Recognition of a bacterial acylphosphatase by a helical minibinder

The site on this acylphosphatase, from a Gammaproteobacteria bacterium, posed a mixed chemical problem. Nonpolar helical side chains lay beside basic residues, a loop with accessible backbone groups and an acidic strand, and an 82-residue binder had to accommodate them together. All structures and outcomes here were computed, and none was measured experimentally.

Target: MTDAKKTARFIIHGRVQGVFFRDTARQVARRLNIKGSAINLLDGTVEIVAEGTPEAVKKFQSWLMIGPDMATVEKVEVVGIEYHLEFKDFKIG

Starting binder: DSEEEEEEEEEEEEELEKIIEKLIKEMQKILKKMKKNKKNRDKLEKKYKKVKKKVSKVFLKLILEEEEEEEEEEEEEEEELQ

Here is the predicted structure of the unmutated complex.
């Protein structure tokens, strides 16, 4: 059974702040049963932490490359993978 | 109920994932062209938005795993890139 959870951290580059990126990411995460966070960073990027099954995280990563309608995603940088973080929901900050 | 239906759904899911991957690559190519070619930026932006709208619809099909897609119809003026 592949119920192991995976935690991935991404930095989203492009025109990604002020375009409802974090709110839309939360909606997609909820459909995929992903926990974690979406935070606007001071350098204009968005930090995404996503915890879920490997399949759900893979689908979520694909969505991060697309972004909401008003965003332009130039790069999704993978910053690290943690296997034992415990999140209880998907927060915005 | 039958477990054999899971095999057909997985094949459809893989096809949707392949389509999404191709469309994402196309979006990235358009972005690179916009950075290098400022004279055609407006046409490239329209093309980028069309591809993005298409891939967003395909992604919704992937995560909903259902039929569904209604033509709520709206007429986005179809412009031919020329």
């Amino acid at each position: 059974m592949t119920d192991a959870k995976k935690t991935a951290r991404f930095i989203i580059h492009g025109r990604v702040q002020g375009v409802f990126f974090r709110d839309t990411a939360r909606q997609v995460a909820r459909r995929l049963n992903i926990k974690g966070s979406a935070i606007n960073l001071l350098d204009g990027t968005v930090e995404i932490v996503a915890e879920g099954t490997p399949e759900a995280v893979k689908k979520f990563q694909s969505w991060l490359m697309i972004g909401p309608d008003m965003a332009t995603v130039e790069k999704v940088e993978v910053v690290g993978i943690e296997y034992h973080l415990e999140f209880k929901d998907f927060k915005i900050g | 109920d039958s477990e054999e239906e899971e095999e057909e759904e997985e094949e459809e899911e893989e096809e949707l994932e392949k389509i999404i991957e191709k469309l994402i690559k196309e979006m990235q190519k358009i972005l690179k062209k916009m950075k290098k070619n400022k004279k055609n930026r407006d046409k490239l932006e329209k093309k980028y938005k069309k591809v993005k709208k298409k891939v967003s619809k395909v992604f919704l099909k992937l995560i909903l795993e259902e039929e569904e897609e209604e033509e709520e119809e709206e007429e986005e003026e179809e412009e031919e890139l020329q």

Each variant carried swaps in the binder and was compared with the incumbent, the best design so far.

1. K52Y+V55Y altered helix 2, where Lys52 hydrogen-bonded to the target backbone at Ile66, Pro68 and Ala71, and Val55 rested on target Ile66. On this prediction, the pair would make binding far weaker. Tyr52 bonded to the backbone of target Asp69 instead, and binder Gln28 lost its hold on target Met65 and Val73. The two bulky rings may have displaced helix 1.

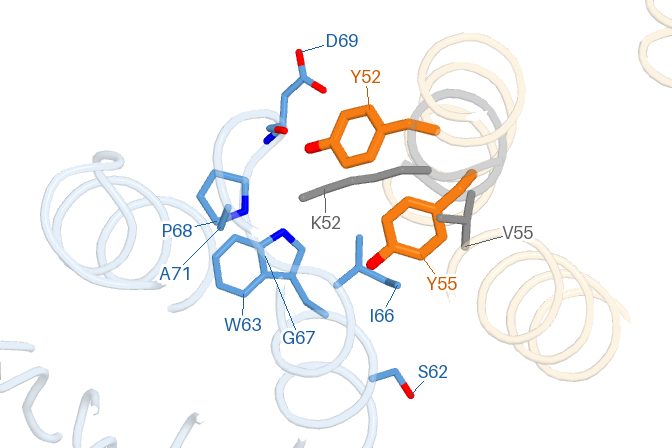
K52Y+V55Y near target Ile66, Pro68 and Asp69, with old side chains gray, new ones orange and target residues blue. Dashes in these pictures mark polar contacts in a single prediction; the text goes by what most predictions agree on, which may be fewer bonds.

2. L62I+L64F replaced helix 2 leucines that lay against target Lys59 and grazed target Arg31, respectively. The modelled interaction was weaker than the incumbent's. Ile62 kept its partner and Phe64 settled against the arginine, so the contacts did not explain the decline.

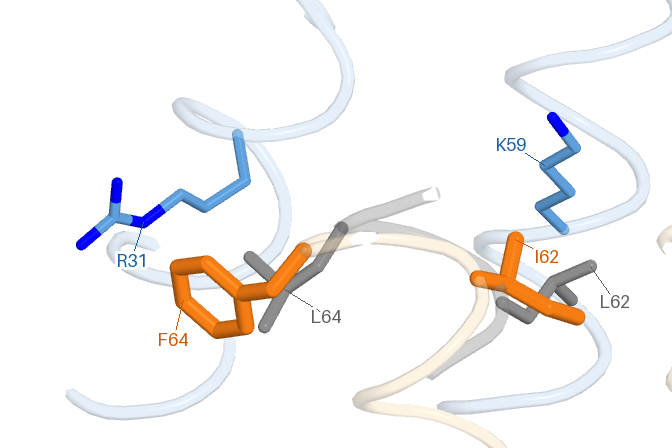
L62I+L64F with target Arg31 and Lys59.

3. K52L+L64S exchanged the loop-binding lysine and the leucine skimming target Arg31. The model suggested that affinity stayed about where it was. Leu52 touched only target Asp69, and Ser64 had no lasting contact. The lysine's hydrogen bonds were apparently dispensable in this combination.

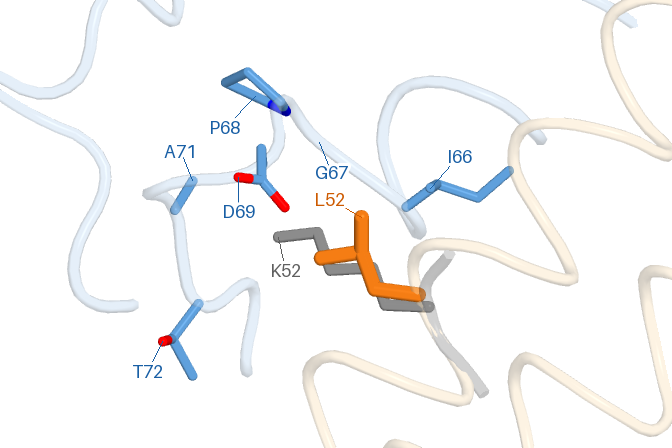
K52L beside the target loop from Gly67 to Ala71.

4. L64M+E65D changed that same marginal leucine and a neighbouring glutamate with no regular partner. Predicted binding was essentially no different. Met64 still only brushed target Arg31 and Asp65 stayed free, suggesting peripheral positions, although binder Glu68 gained a salt bridge to the arginine.

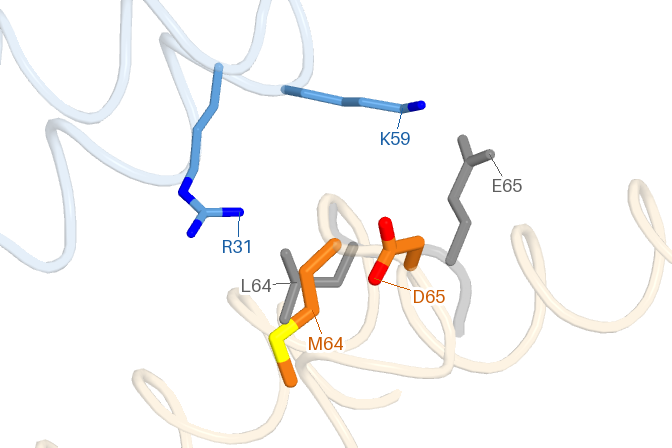
L64M+E65D with target Arg31 and Lys59.

5. L60E+E70R replaced two helix 2 residues that had no consistent target contact. Carrying them, the binder formed a stronger computed interaction, and this variant became the incumbent. Glu60 made a salt bridge to target Arg31, while Arg70 hydrogen-bonded to that residue's backbone. Binder Glu67 also paired with the arginine, and binder Glu66 with target Lys59. Complementing these positive charges probably helped, though neither swap was tested alone.

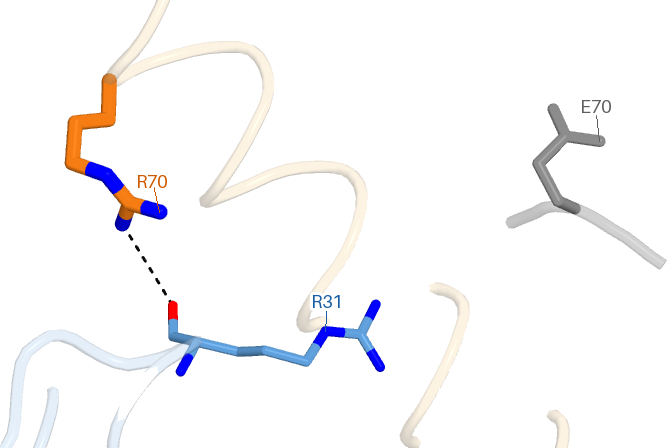
E70R at target Arg31, with the old binder laid onto the new pose.

6. I24V+F59Q involved Ile24 of helix 1, which covered target Ser62, Met65 and Ile66, and Phe59 of helix 2, which nestled among target Val28, Lys59, Trp63 and Ile66. The model left affinity far lower than before. Val24 no longer reached the serine, and Gln59 kept only the tryptophan while bonding to the serine's backbone. A polar amide was presumably a poor substitute for a ring in this greasy patch.

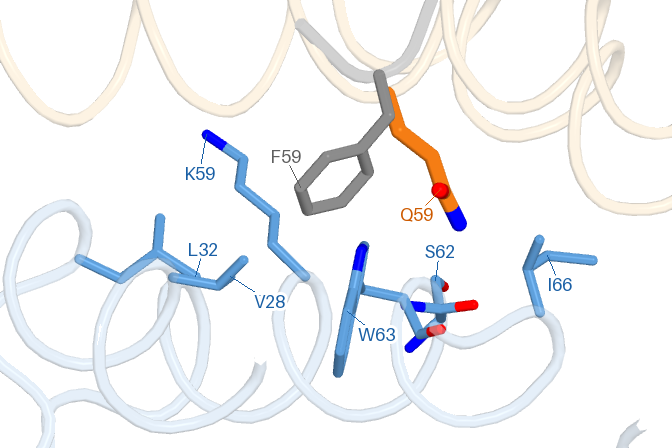
F59Q among target Val28, Ser62, Trp63 and Ile66.

7. Y48F+E60I changed Tyr48, in faint contact with target Ala71, Thr72 and Val73, and the glutamate paired with target Arg31. These swaps were predicted to weaken binding. Phe48 leaned on target Thr72, but Ile60 found no stable partner, and the lost salt bridge was a plausible cause.

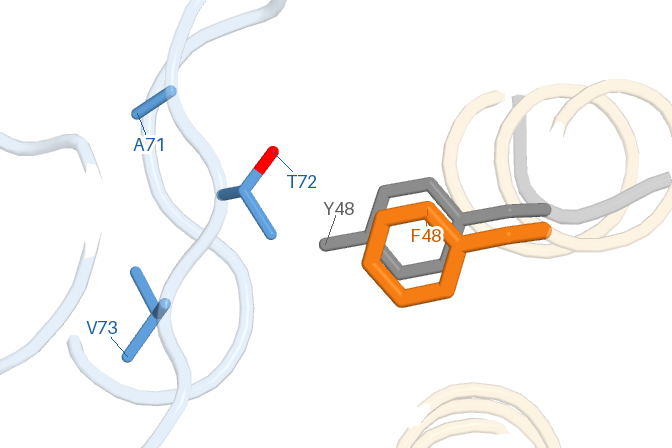
Y48F beside target Ala71, Thr72 and Val73.

8. S56Y+E60P replaced Ser56, which just reached target Ile66, and again the glutamate facing target Arg31. The computed interaction fell far short of the incumbent's. Tyr56 met target Ile66 and the Gly67 backbone, but the salt bridge vanished and binder Phe59 slipped off target Val28 and Lys59. Proline may have distorted helix 2, or tyrosine crowded the interface.

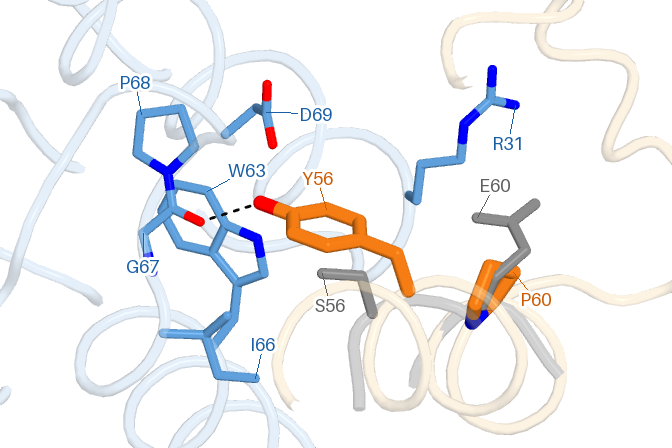
S56Y+E60P with target Arg31, Ile66 and Gly67.

9. M27V+K35H altered helix 1, where Met27 lightly touched target Met65 and Ile66, and Lys35 formed a salt bridge with target Glu74. Modelled affinity ended much lower. Val27 packed against the isoleucine, His35 offered the glutamate only a hydrogen bond, and binder Gln28 again came away from the target. Shorter, largely neutral histidine may have anchored this helix poorly, though the valine could share responsibility.

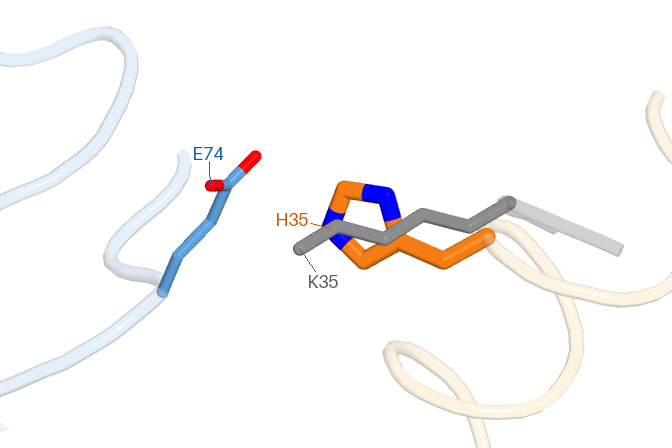
K35H opposite target Glu74.

10. K52S+R70Y replaced two hydrogen-bond donors to the target backbone, one at the loop around Pro68 and one at Arg31. On this prediction, binding would be far weaker. The model could not place the binder reliably, so neither new contacts nor a cause could be assigned.

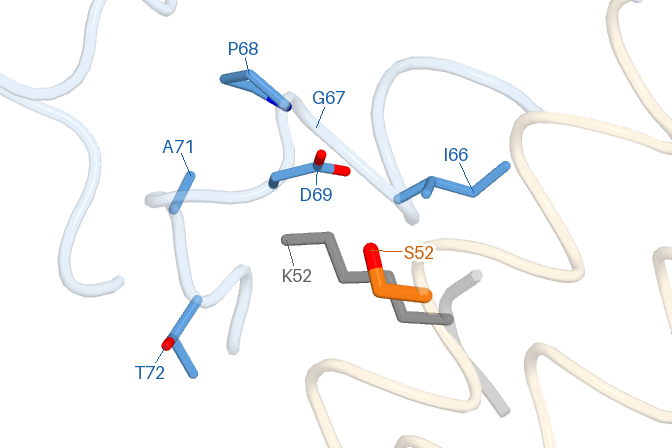
K52S with target Ile66, Pro68, Asp69 and Ala71.

11. E17D+K52Y changed Glu17 of helix 1, at the fringe of target Lys58 and Lys59, and the lysine gripping the loop. The binder's predicted interaction was weaker than the incumbent's. Asp17 made no regular contact. Tyr52 bonded to the target backbone at Gly67 and Asp69, yet binder Phe59 lost target Val28 and Lys59. As in variant 1, a ring at the loop may have disturbed contacts elsewhere.

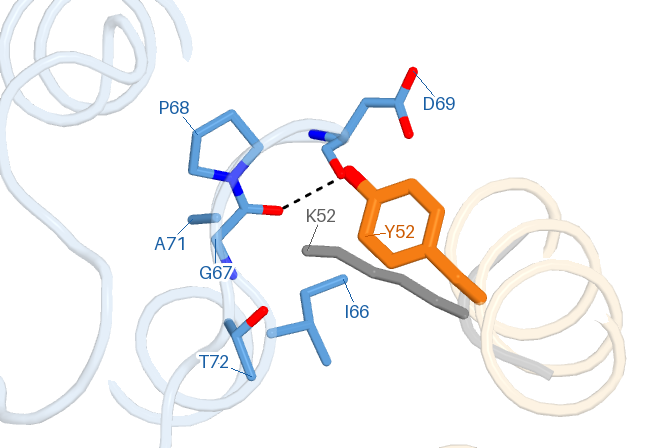
K52Y against target Gly67, Pro68 and Asp69.

12. E17A+F59Q removed that glutamate bordering the target lysines and the phenylalanine in the nonpolar patch. The model suggested a much lower affinity. Ala17 had no partner, and Gln59 behaved as in variant 6. Two large losses sharing F59Q implicated the missing ring, without isolating it.

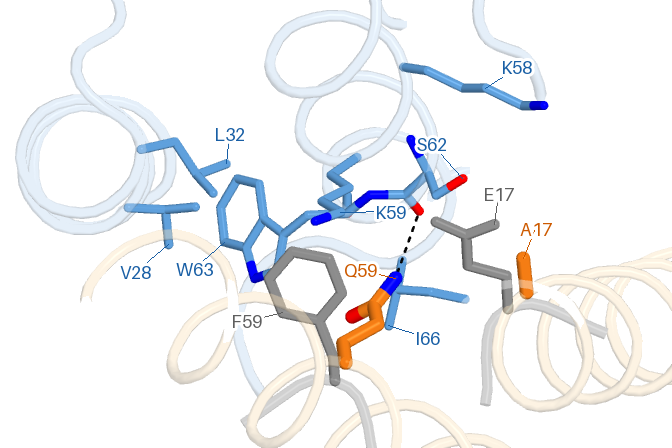
E17A+F59Q with target Val28, Lys58, Lys59 and Trp63.

13. E17M+L31V again swapped the glutamate near target Lys58, along with Leu31 of helix 1, which lay across target Thr72 and Glu74. Binding was expected to be about the same. Met17 rested on the lysine, Val31 kept only the glutamate, and binder Tyr48 bonded to the backbone of target Val73. Small gains and losses perhaps cancelled.

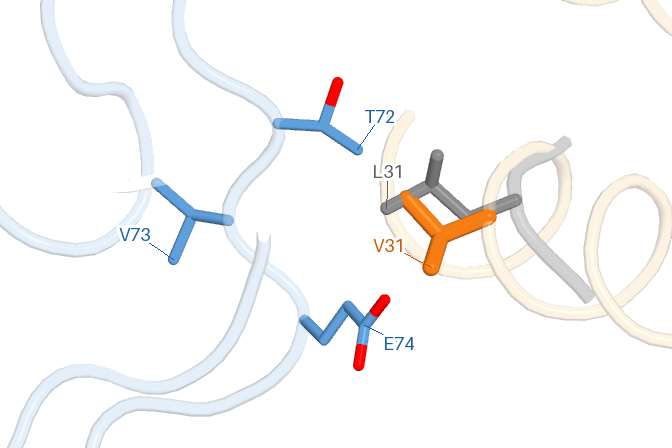
L31V beside target Thr72, Val73 and Glu74.

14. E66T+E69K replaced two helix 2 glutamates, the first paired with target Lys59 and the second unengaged. The modelled interaction was stronger, making this variant the incumbent. Thr66 hydrogen-bonded to that lysine, Lys69 remained free, and binder Glu17 gained a salt bridge to target Lys58. The new bridge, or reduced repulsion within a very acidic helix, might have contributed.

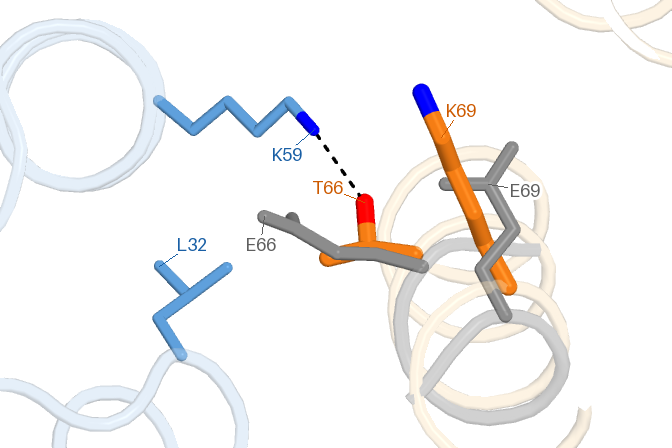
E66T+E69K with target Leu32 and Lys59.

15. E17M+V55A changed the glutamate now paired with target Lys58 and the valine on target Ile66. Computed affinity remained roughly where it was. Met17 lay along target Lys58 and Lys59, and Ala55 still reached the isoleucine, although binder Phe59 no longer did. Packing on the lysines' hydrocarbon stems may have replaced the charge pair.

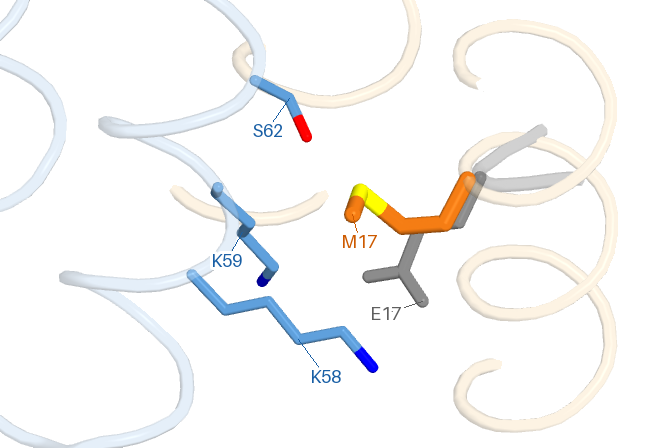
E17M beside target Lys58, Lys59 and Ser62.

16. E13L+K35R altered two helix 1 salt bridges, from Glu13 to target Lys59 and from Lys35 to target Glu74. Predicted binding was scarcely different. Arg35 preserved its bridge, while Leu13 lost contact and binder Glu17 released target Lys58. Those bridges to the lysines appeared expendable.

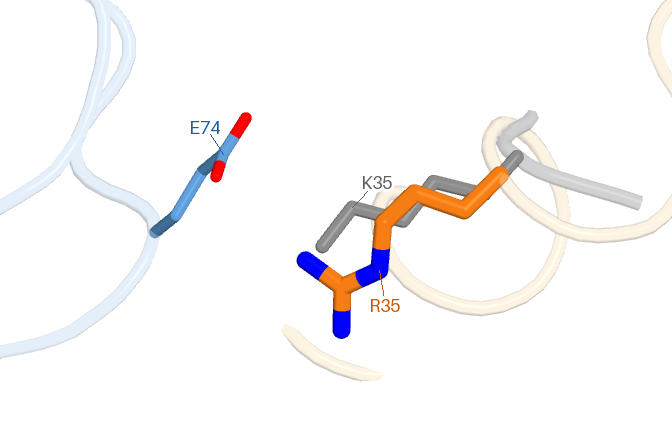
K35R opposite target Glu74.

Variant 14, carrying L60E+E66T+E69K+E70R, was the best overall, with a confidently modelled interface and stronger predicted binding than the start.

Final binder: DSEEEEEEEEEEEEELEKIIEKLIKEMQKILKKMKKNKKNRDKLEKKYKKVKKKVSKVFEKLILETEEKREEEEEEEEEELQ

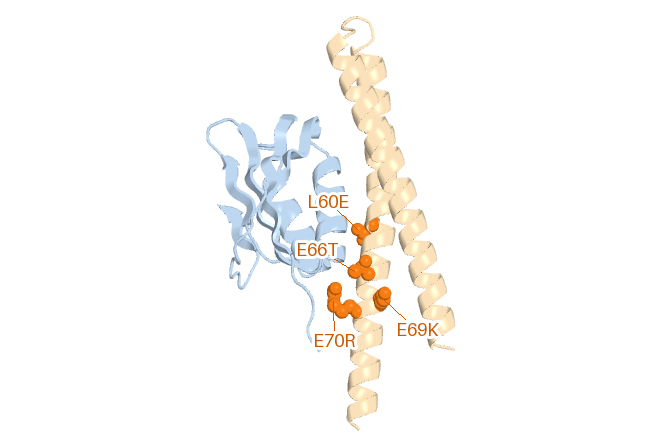
The final complex, with the target pale blue, the binder pale orange and side chains that differ from the start as orange spheres.

Although swaps came only in pairs, the predictions favored a nonpolar centre with charge-matched edges. Binder Phe59, supported by Ile24, Val55 and Ile63, covered the patch around target Trp63 and Ile66. Target Arg31 suited acids at binder positions 60 and 67 and a hydrogen-bond donor at 70. Target Glu74 suited lysine or arginine at binder position 35, with Gln28 holding the adjacent backbone. Binder position 52 accepted lysine or leucine, threonine at 66 with lysine at 69 was favored, and positions 13 and 64 seemed permissive. The combinations to avoid included glutamine at 59, tyrosine or serine at 52, histidine at 35, and isoleucine or proline at 60.